The target is a bacterial protein of the YjbQ family. Its site combines a helix and adjoining loop, a second loop rich in arginine, and the C-terminal tail.

Target sequence: MESFTVDTPGRDGMVEITDRVAQAISRSARRGGVAQIFVMHTTAGLCVNENADPDVVHDLLKEFDRLFPWEQPFHRHAEGNTAAHAKAILTGNSIAVPLRRNGRLDLGTWQGIYLCEFDGPRTRTVKVVVLEEANDDKID

Starting antibody Fv: VH: EVKLEESGGGLVQPGGSMKLSCAASGFKFSNYVIDWVRQSPEKGLEWVAEIDKSNGDIAIHYAESVKGRFTVSRDDSKSSVYLQMNSLRAEDTGIYYCSGDNFDYWGQGTLVTVSA VL: QVVLTQSPGIMSASPGEKVTITCSASSSAGAVYWFQQKPGTSPKLWIYSTSKLASGVPARFRGSGSGTSYSLTISRMEAEDAATYYCQQRLYTTYTFGGGTKLEIK

In silico complex, binder last:
Amino acid sequence: MESFTVDTPGRDGMVEITDRVAQAISRSARRGGVAQIFVMHTTAGLCVNENADPDVVHDLLKEFDRLFPWEQPFHRHAEGNTAAHAKAILTGNSIAVPLRRNGRLDLGTWQGIYLCEFDGPRTRTVKVVVLEEANDDKID
Amino acid sequence: EVKLEESGGGLVQPGGSMKLSCAASGFKFSNYVIDWVRQSPEKGLEWVAEIDKSNGDIAIHYAESVKGRFTVSRDDSKSSVYLQMNSLRAEDTGIYYCSGDNFDYWGQGTLVTVSA
Amino acid sequence: QVVLTQSPGIMSASPGEKVTITCSASSSAGAVYWFQQKPGTSPKLWIYSTSKLASGVPARFRGSGSGTSYSLTISRMEAEDAATYYCQQRLYTTYTFGGGTKLEIK
């Protein structure tokens, strides 16, 4: 199991971590399987999304704010960050990314892995577990 | 028994072309990774290209030194991978290996000599 | 892209000596793979994922390292260990090998 941290620059943001995940899995993955990725927090999430046009990230953060305004009169949570908890639930805390037979992340051309910050700036911990498939391709 | 066998090497003039074959046996060809690696006294082992078939999807990558000149192809019905080498140069001289299953299996190699 | 530099290029060891071969990377490699090659034969995968021995590799071999610094160690040299050893990195879409270390028996 591999672990790394990400420093996030603002309250809301999406930080591409594809290369960090690739480096983390390179220490154990050399065949097909699954990379299970988990963020160790209740106010940050994970997703796979387009990494080619930064306007996608801008637009998505605005959509999240429209769905979950920072303040609502019914929020009772003492820390005042209920919107961040809701956004984190929406994106989820974990994703699974397939591995190719050569052990690389099996991502489409435009896909990146993002850590989604909803209550930053903070240091966030990400864990990666590789589940390697058995190598039974031999014919006896 | 997994076996990889290269063929098609020989003598060729600079600027010429040559096609190498890698025949696989004892190995399922439904999904696979095959790499071409060459060896010379000057450079030792040098990775050339990789073809990766994962869940029916093909990805091919080339070393920068051969990109645009070399092309990998396959014939899955013959359990074979090919390396088409064009615009050959003296520095392409070497023993060419095909290697399978993330470098776990290697063929015997085939010699390519590029010389006037 | 990631350049691997092996050291030494050639070395000799007597039976029973401890042998260490190093592989330095120009940037973090994630993991390193080692191959053994004897004259007139194809390379064989020897150590994978930095520290794991391939099938049939004697327990006297050990791989270690991280980041930019990796090594292959033989606890007690034997005559059959005389060979050329290559390190390899596979972090990105282009793989690279070190220049090799020729290990000779005295």
């Amino acid at each position: 199991m591999e672990s790394f941290t990400v420093d996030t620059p603002g309250r809301d943001g999406m930080v591409e971590i594809t290369d960090r995940v690739a480096q983390a899995i390179s220490r154990s993955a050399r065949r097909g399987g699954v990379a299970q990725i988990f963020v160790m927090h209740t106010t940050a999430g994970l997703c796979v999304n387009e990494n080619a046009d930064p306007d996608v990230v801008h637009d998505l953060l605005k959509e999240f704010d429209r769905l979950f305004p920072w303040e609502q009169p019914f929020h009772r949570h003492a820390e005042g960050n209920t919107a961040a908890h809701a956004k984190a639930i929406l994106t989820g805390n974990s994703i699974a990314v397939p591995l190719r037979r050569n052990g690389r992340l099996d991502l489409g051309t435009w896909q990146g892995i993002y850590l989604c910050e909803f209550d930053g700036p903070r240091t966030r911990t990400v864990k990666v577990v590789v589940l390697e498939e058995a190598n039974d391709d031999k014919i006896d | 028994e997994v076996k990889l066998e290269e063929s098609g090497g020989g003598l060729v003039q600079p600027g010429g072309s040559m096609k190498l074959s890698c025949a696989a046996s004892g190995f399922k060809f439904s999904n696979y990774v095959i790499d071409w690696v060459r060896q010379s006294p000057e450079k030792g082992l040098e990775w050339v290209a990789e073809i990766d078939k994962s869940n029916g999807d093909i990805a091919i990558h080339y070393a920068e030194s051969v990109k645009g000149r070399f092309t990998v192809s396959r014939d899955d019905s013959k359990s074979s991978v090919y390396l088409q080498m064009n615009s050959l140069r003296a520095e392409d001289t070497g023993i060419y290996y095909c290697s399978g299953d993330n470098f776990d299996y290697w063929g015997q190699g085939t010699l390519v000599t590029v010389s006037a | 892209q990631v350049v691997l530099t092996q050291s030494p290029g050639i070395m000799s060891a007597s039976p029973g000596e401890k042998v260490t071969i190093t592989c330095s990377a120009s940037s973090s490699a994630g993991a390193v793979y080692w191959f053994q090659q004897k004259p007139g034969t194809s390379p064989k995968l020897w150590i994978y994922s930095t520290s794991k021995l391939a099938s049939g590799v004697p327990a006297r071999f050990r791989g270690s390292g991280s980041g930019t610094s990796y090594s292959l160690t033989i606890s007690r040299m034997e005559a059959e260990d005389a060979a050329t050893y290559y390190c390899q990195q596979r972090l990105y879409t282009t793989y690279t090998f070190g220049g090799g270390t020729k290990l000779e028996i005295k």

Heavy- and light-chain residues carry the prefixes H: and L:, target residues carry none, and numbering is sequential along each chain. Every structure and outcome here comes from computation, and none from an assay. Each design is compared with the parent, the best one so far.

At the start, the heavy chain meets Arg100, Arg101 and Asn102, reaches the tail, and forms salt bridges with Arg30 and Arg31. The light chain touches the helix, Arg30 and Arg104.

Given asparagine in place of H:Asp101 and H:Tyr105, tyrosine in place of H:Asn102 and leucine in place of L:Tyr33, expected binding is greatly diminished. In the parent, H:Asp101 pairs with Arg31, H:Asn102 hydrogen-bonds to the backbone of Arg30 and Arg101, and H:Tyr105 bonds to Lys138. The variant cannot be placed reliably, so disruption of this polar CDR-H3 network is only a plausible explanation.

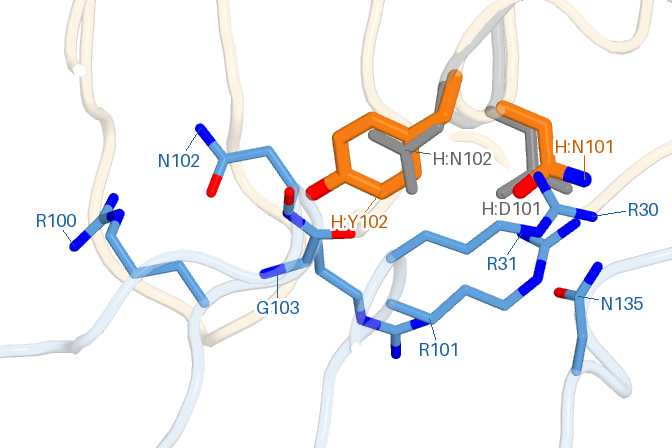
Tyrosine in place of H:Asn102 and asparagine in place of H:Asp101, overlaid on the parent's pose near Arg30, Arg31 and Arg101, with old side chains gray, new ones orange and target residues blue. These views use one predicted model apiece and draw its polar contacts as dashes; the text goes by what most predictions agree on, which may be fewer bonds.

Isoleucine in place of L:Gly30, with glutamine in place of L:Thr94, makes the Fv a worse predicted binder. The isoleucine packs against Gln23 and Arg27, but L:Leu91 loses Gln23, and the glutamine makes no lasting contact. Added bulk beside the helix may simply displace existing packing.

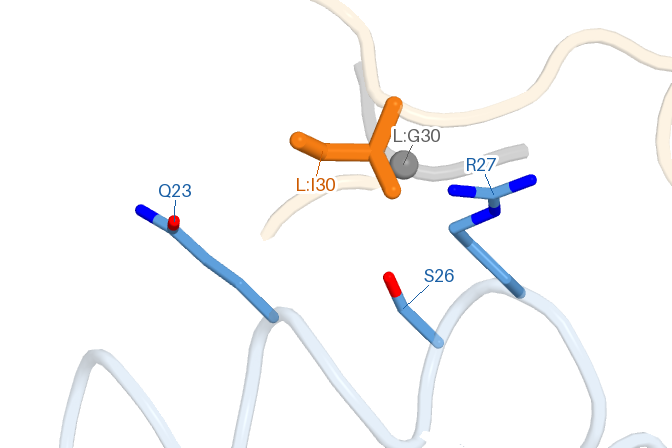
Isoleucine in place of L:Gly30, with Gln23, Ser26 and Arg27.

With tyrosine in place of H:Asp52 and histidine in place of H:Ser54, the design is predicted to be inferior. Both rings pack and form hydrogen bonds, the tyrosine to Arg100 and the histidine to Asp106. Yet Arg100 loses its salt bridges to both H:Asp52 and H:Asp57, which suggests that neutral contacts are a poor exchange for charge pairing here.

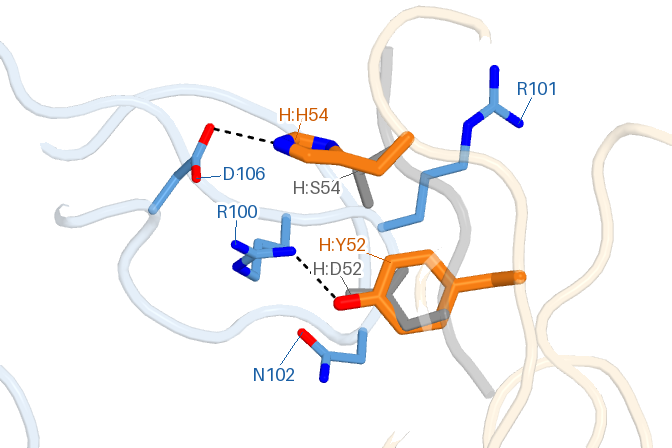
Tyrosine in place of H:Asp52 and histidine in place of H:Ser54, with Arg100, Arg101, Asn102 and Asp106.

After tyrosine in place of H:Gly26, phenylalanine in place of H:Asp57, histidine in place of L:Tyr48 and leucine in place of L:Tyr92, modelled binding deteriorates. The histidine still lies against Arg30, but a salt bridge to Arg100, packing on Asp19 and backbone hydrogen bonds to Asp137 and Ile139 all disappear. Any of these could contribute.

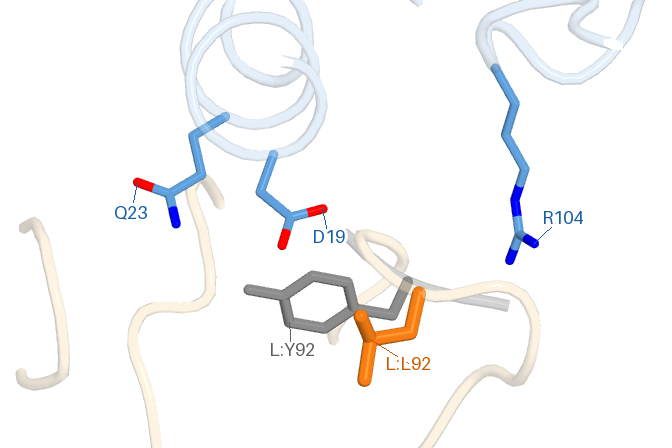
Leucine in place of L:Tyr92, with Asp19, Gln23 and Arg104.

The predicted outcome for tryptophan in place of H:Tyr105 and asparagine in place of L:Ser28 is a wash. The tryptophan trades a hydrogen bond to Lys138 for packing, while the asparagine bonds to Gln23, which the serine only grazed. These changes may offset each other, and the parent stays.

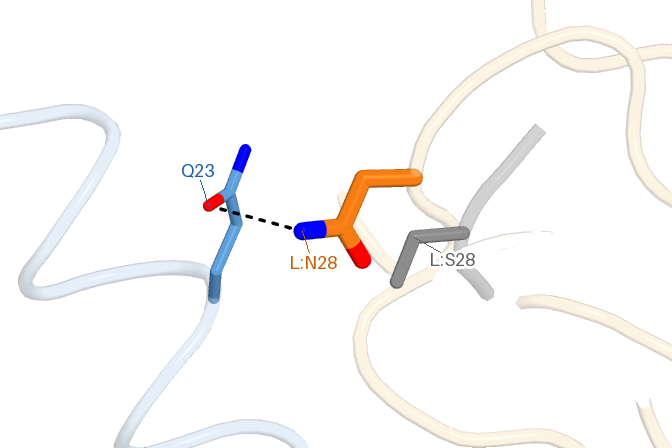
Asparagine in place of L:Ser28, with Gln23.

What serine in place of H:Val33 and leucine in place of L:Tyr48 produce is weaker predicted binding. The leucine keeps the contact with Arg30, but the serine gives up the valine's packing on Arg101 and Asn102, and H:Asp52 stops packing on Arg100. The valine may provide a small nonpolar support for this target loop.

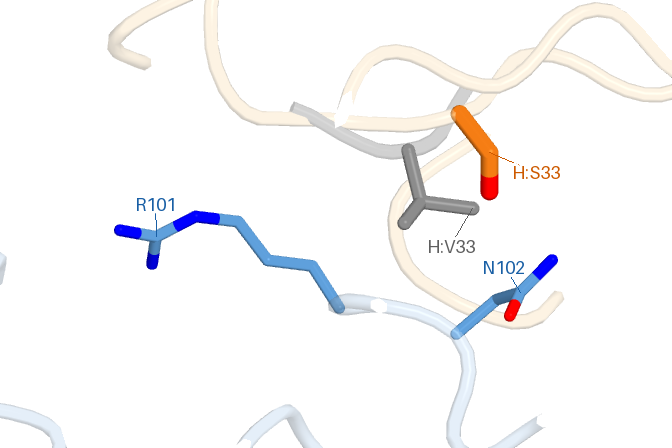
Serine in place of H:Val33, with Arg101 and Asn102.

Given valine in place of H:Asp52, glutamate in place of H:Asp57, histidine in place of L:Arg90 and asparagine in place of L:Leu91, expected binding is diminished. Arg100 again loses both acidic partners: the valine packs on Arg101 and Asn102 instead, and the glutamate finds no stable contact despite keeping the charge. The asparagine gains a backbone bond to Arg104 but abandons Gln23.

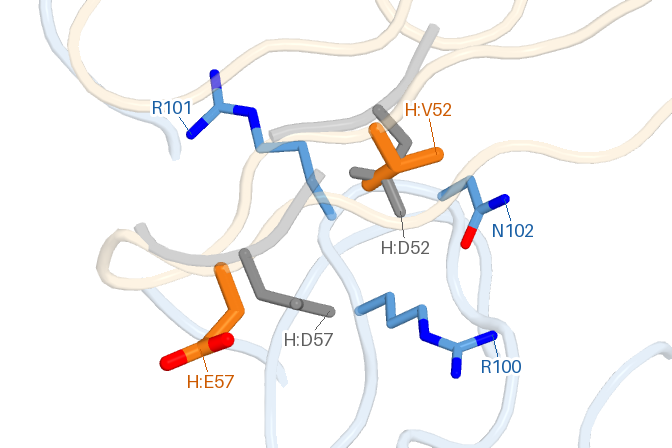
Valine in place of H:Asp52 and glutamate in place of H:Asp57, with Arg100, Arg101 and Asn102.

Glutamine in place of L:Ala29, with asparagine in place of L:Ser49, makes the Fv a better predicted binder, and this design becomes the parent. The asparagine packs on Arg27, which the serine only brushed, while the glutamine hardly touches the target. The backbones of L:Ser28 and L:Ala31 now bond to Gln23 and Ser26, and L:Arg90 no longer sits near the like charge of Arg30. The light chain appears to settle better against the helix.

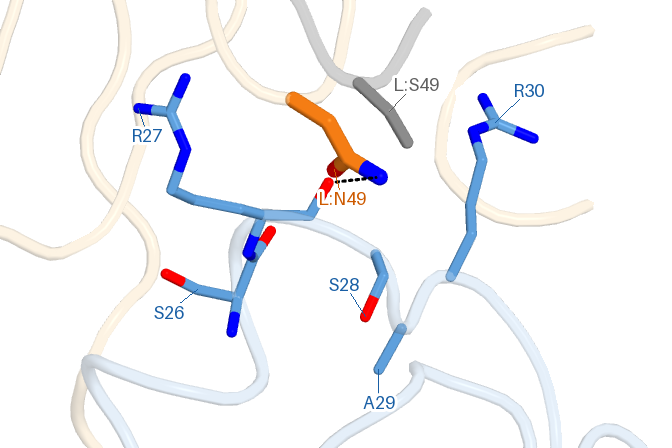
Asparagine in place of L:Ser49, with Ser26, Arg27 and Arg30.

With serine in place of H:Gly26 and threonine in place of H:Asp104, the design is predicted to be equivalent, so the parent stays. The serine loses a faint touch on Ile139. The threonine exchanges salt bridges with Arg30 and Arg31 for a hydrogen bond to Arg30, while H:Glu50 picks up a salt bridge with Arg104, perhaps in compensation.

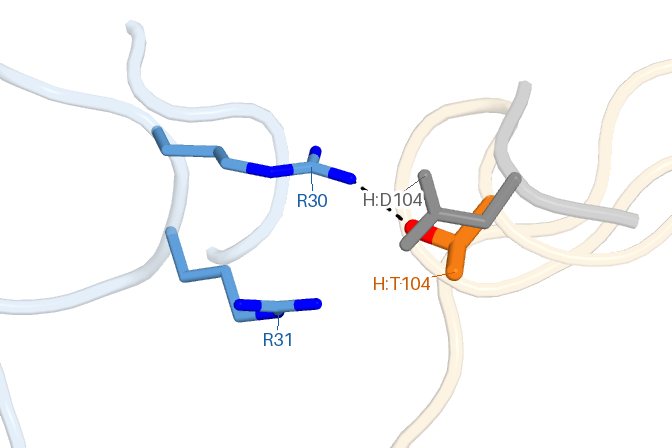
Threonine in place of H:Asp104, with Arg30 and Arg31.

After glutamine in place of H:Ser54 and histidine in place of L:Arg90, modelled binding deteriorates. The glutamine keeps the serine's contacts and adds a bond to the Leu99 backbone. In this parent, however, L:Arg90 hydrogen-bonds to Asn102 and Arg104, and the histidine holds neither, making it the likelier cause.

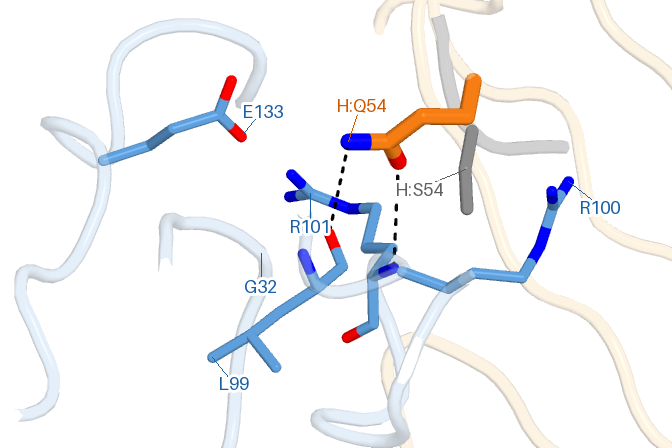
Glutamine in place of H:Ser54, with Leu99, Arg100 and Arg101.

The predicted outcome for asparagine in place of H:Glu50 and aspartate in place of L:Thr93 is little change, and neither is kept. The aspartate forms a salt bridge with Arg104, where the threonine offered a backbone bond. Meanwhile the shorter asparagine loses the glutamate's bond to Asn102, and L:Tyr92 leaves Asp19, so gains and losses may cancel.

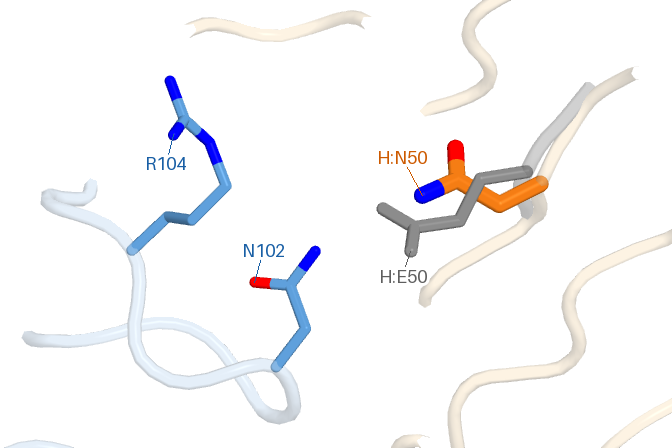
Asparagine in place of H:Glu50, with Asn102 and Arg104.

What arginine in place of H:Asn31 and L:Tyr95, phenylalanine in place of H:Val33 and glutamate in place of L:Arg90 produce is weaker predicted binding. The phenylalanine retains the valine's packing, and new salt bridges join H:Arg31 to Glu133, Asp136 and Asp137, and L:Glu90 to Arg104. But the introduced arginines sit beside Arg101 and Arg104, and both L:Arg90's and H:Glu50's bonds to Asn102 are gone. Repulsion and lost hydrogen bonds may outweigh the new pairs.

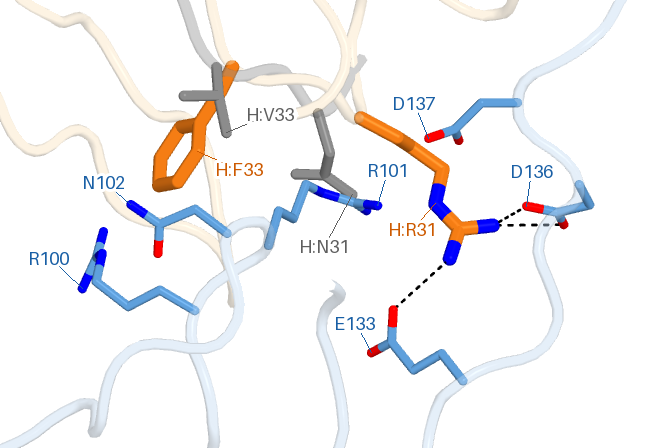
Arginine in place of H:Asn31 and phenylalanine in place of H:Val33, with Arg101, Asn102, Glu133, Asp136 and Asp137.

Given phenylalanine in place of H:Tyr32 and tyrosine in place of H:Phe103, expected binding is improved, and this design becomes the parent. Direct contacts do not explain it: either ring at H:32 only grazes Arg101, and neither ring at H:103 engages the target. H:Asp101 does gain a salt bridge with Arg101, possibly through a subtle shift of the loops.

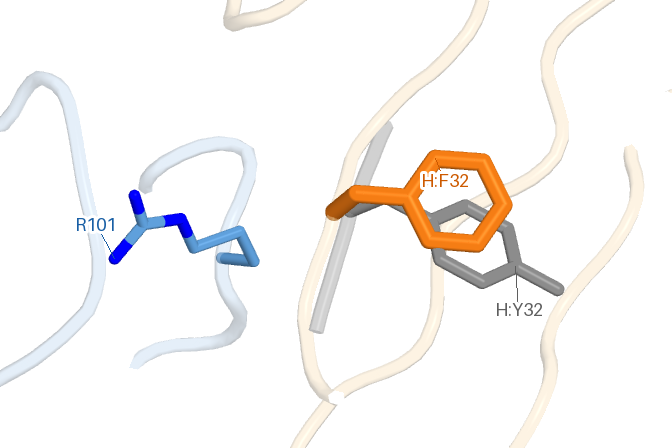
Phenylalanine in place of H:Tyr32, with Arg101.

Lysine in place of H:Ser30, glutamate in place of H:Asp52, aspartate in place of L:Thr93 and proline in place of L:Thr94 make the Fv a better predicted binder, and all are kept. The glutamate preserves the Arg100 salt bridge and extends its packing to Asn102. The aspartate pairs with Arg104, this time with H:Glu50 left in place, and L:Tyr92 gains a bond to Gln23. The lysine and proline make no lasting target contact, so the acids are the likelier contributors, though neither is tested alone.

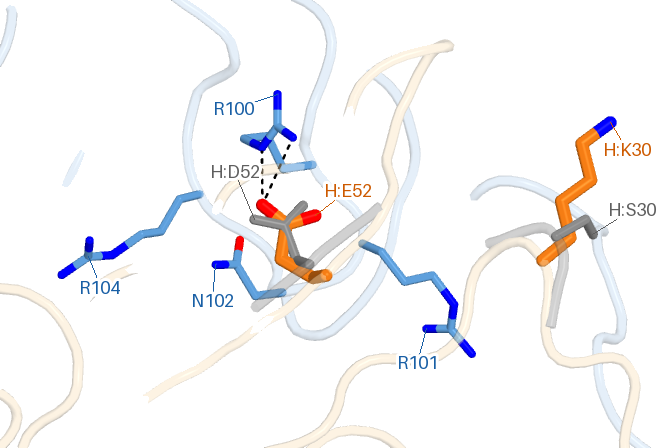
Glutamate in place of H:Asp52 and lysine in place of H:Ser30, with Arg100, Arg101, Asn102 and Arg104.

This last design is the best overall, with a confidently modelled interface and far better predicted binding than the start.

Final antibody Fv: VH: EVKLEESGGGLVQPGGSMKLSCAASGFKFKNFVIDWVRQSPEKGLEWVAEIEKSNGDIAIHYAESVKGRFTVSRDDSKSSVYLQMNSLRAEDTGIYYCSGDNYDYWGQGTLVTVSA VL: QVVLTQSPGIMSASPGEKVTITCSASSSQGAVYWFQQKPGTSPKLWIYNTSKLASGVPARFRGSGSGTSYSLTISRMEAEDAATYYCQQRLYDPYTFGGGTKLEIK

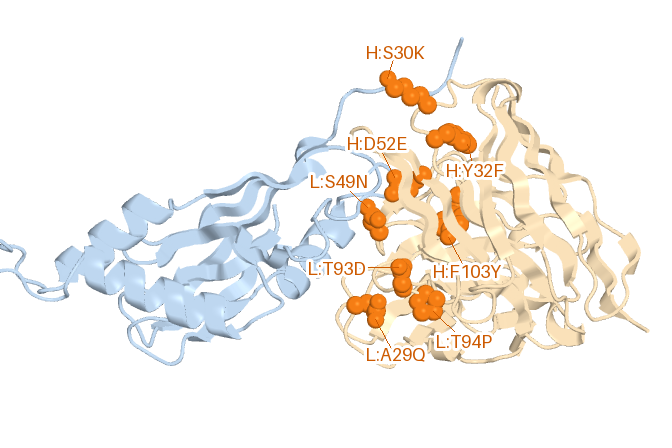
The final complex, with the target pale blue, the binder pale orange and side chains that differ from the start as orange spheres.

The predictions favor a binder that meets this target's arginines with well-placed acids, bearing in mind that every substitution was tried alongside others. Arg100 is best served by glutamate or aspartate at H:52 and aspartate at H:57. Aspartate at H:101 pairs with Arg31 and Arg101, and aspartate at L:93 with Arg104, while the acid at H:104 appears more negotiable.

Around these charges, the models favor asparagine at H:102 to bond to the target backbone, valine at H:33 and serine at H:54 against the Arg100 to Asn102 loop, and glutamate at H:50 for Asn102. Tyrosines at L:48 and L:92 cover Arg30 and Asp19, asparagine at L:49 packs on Arg27, and glycine at L:30 leaves room for the helix.

The predictions argue against stripping Arg100 of its acidic partners, placing arginine next to Arg101 or Arg104, replacing L:Arg90, and rewriting several polar CDR-H3 contacts at once. Extra bulk or new contacts offer little predicted benefit when they displace the ones already there.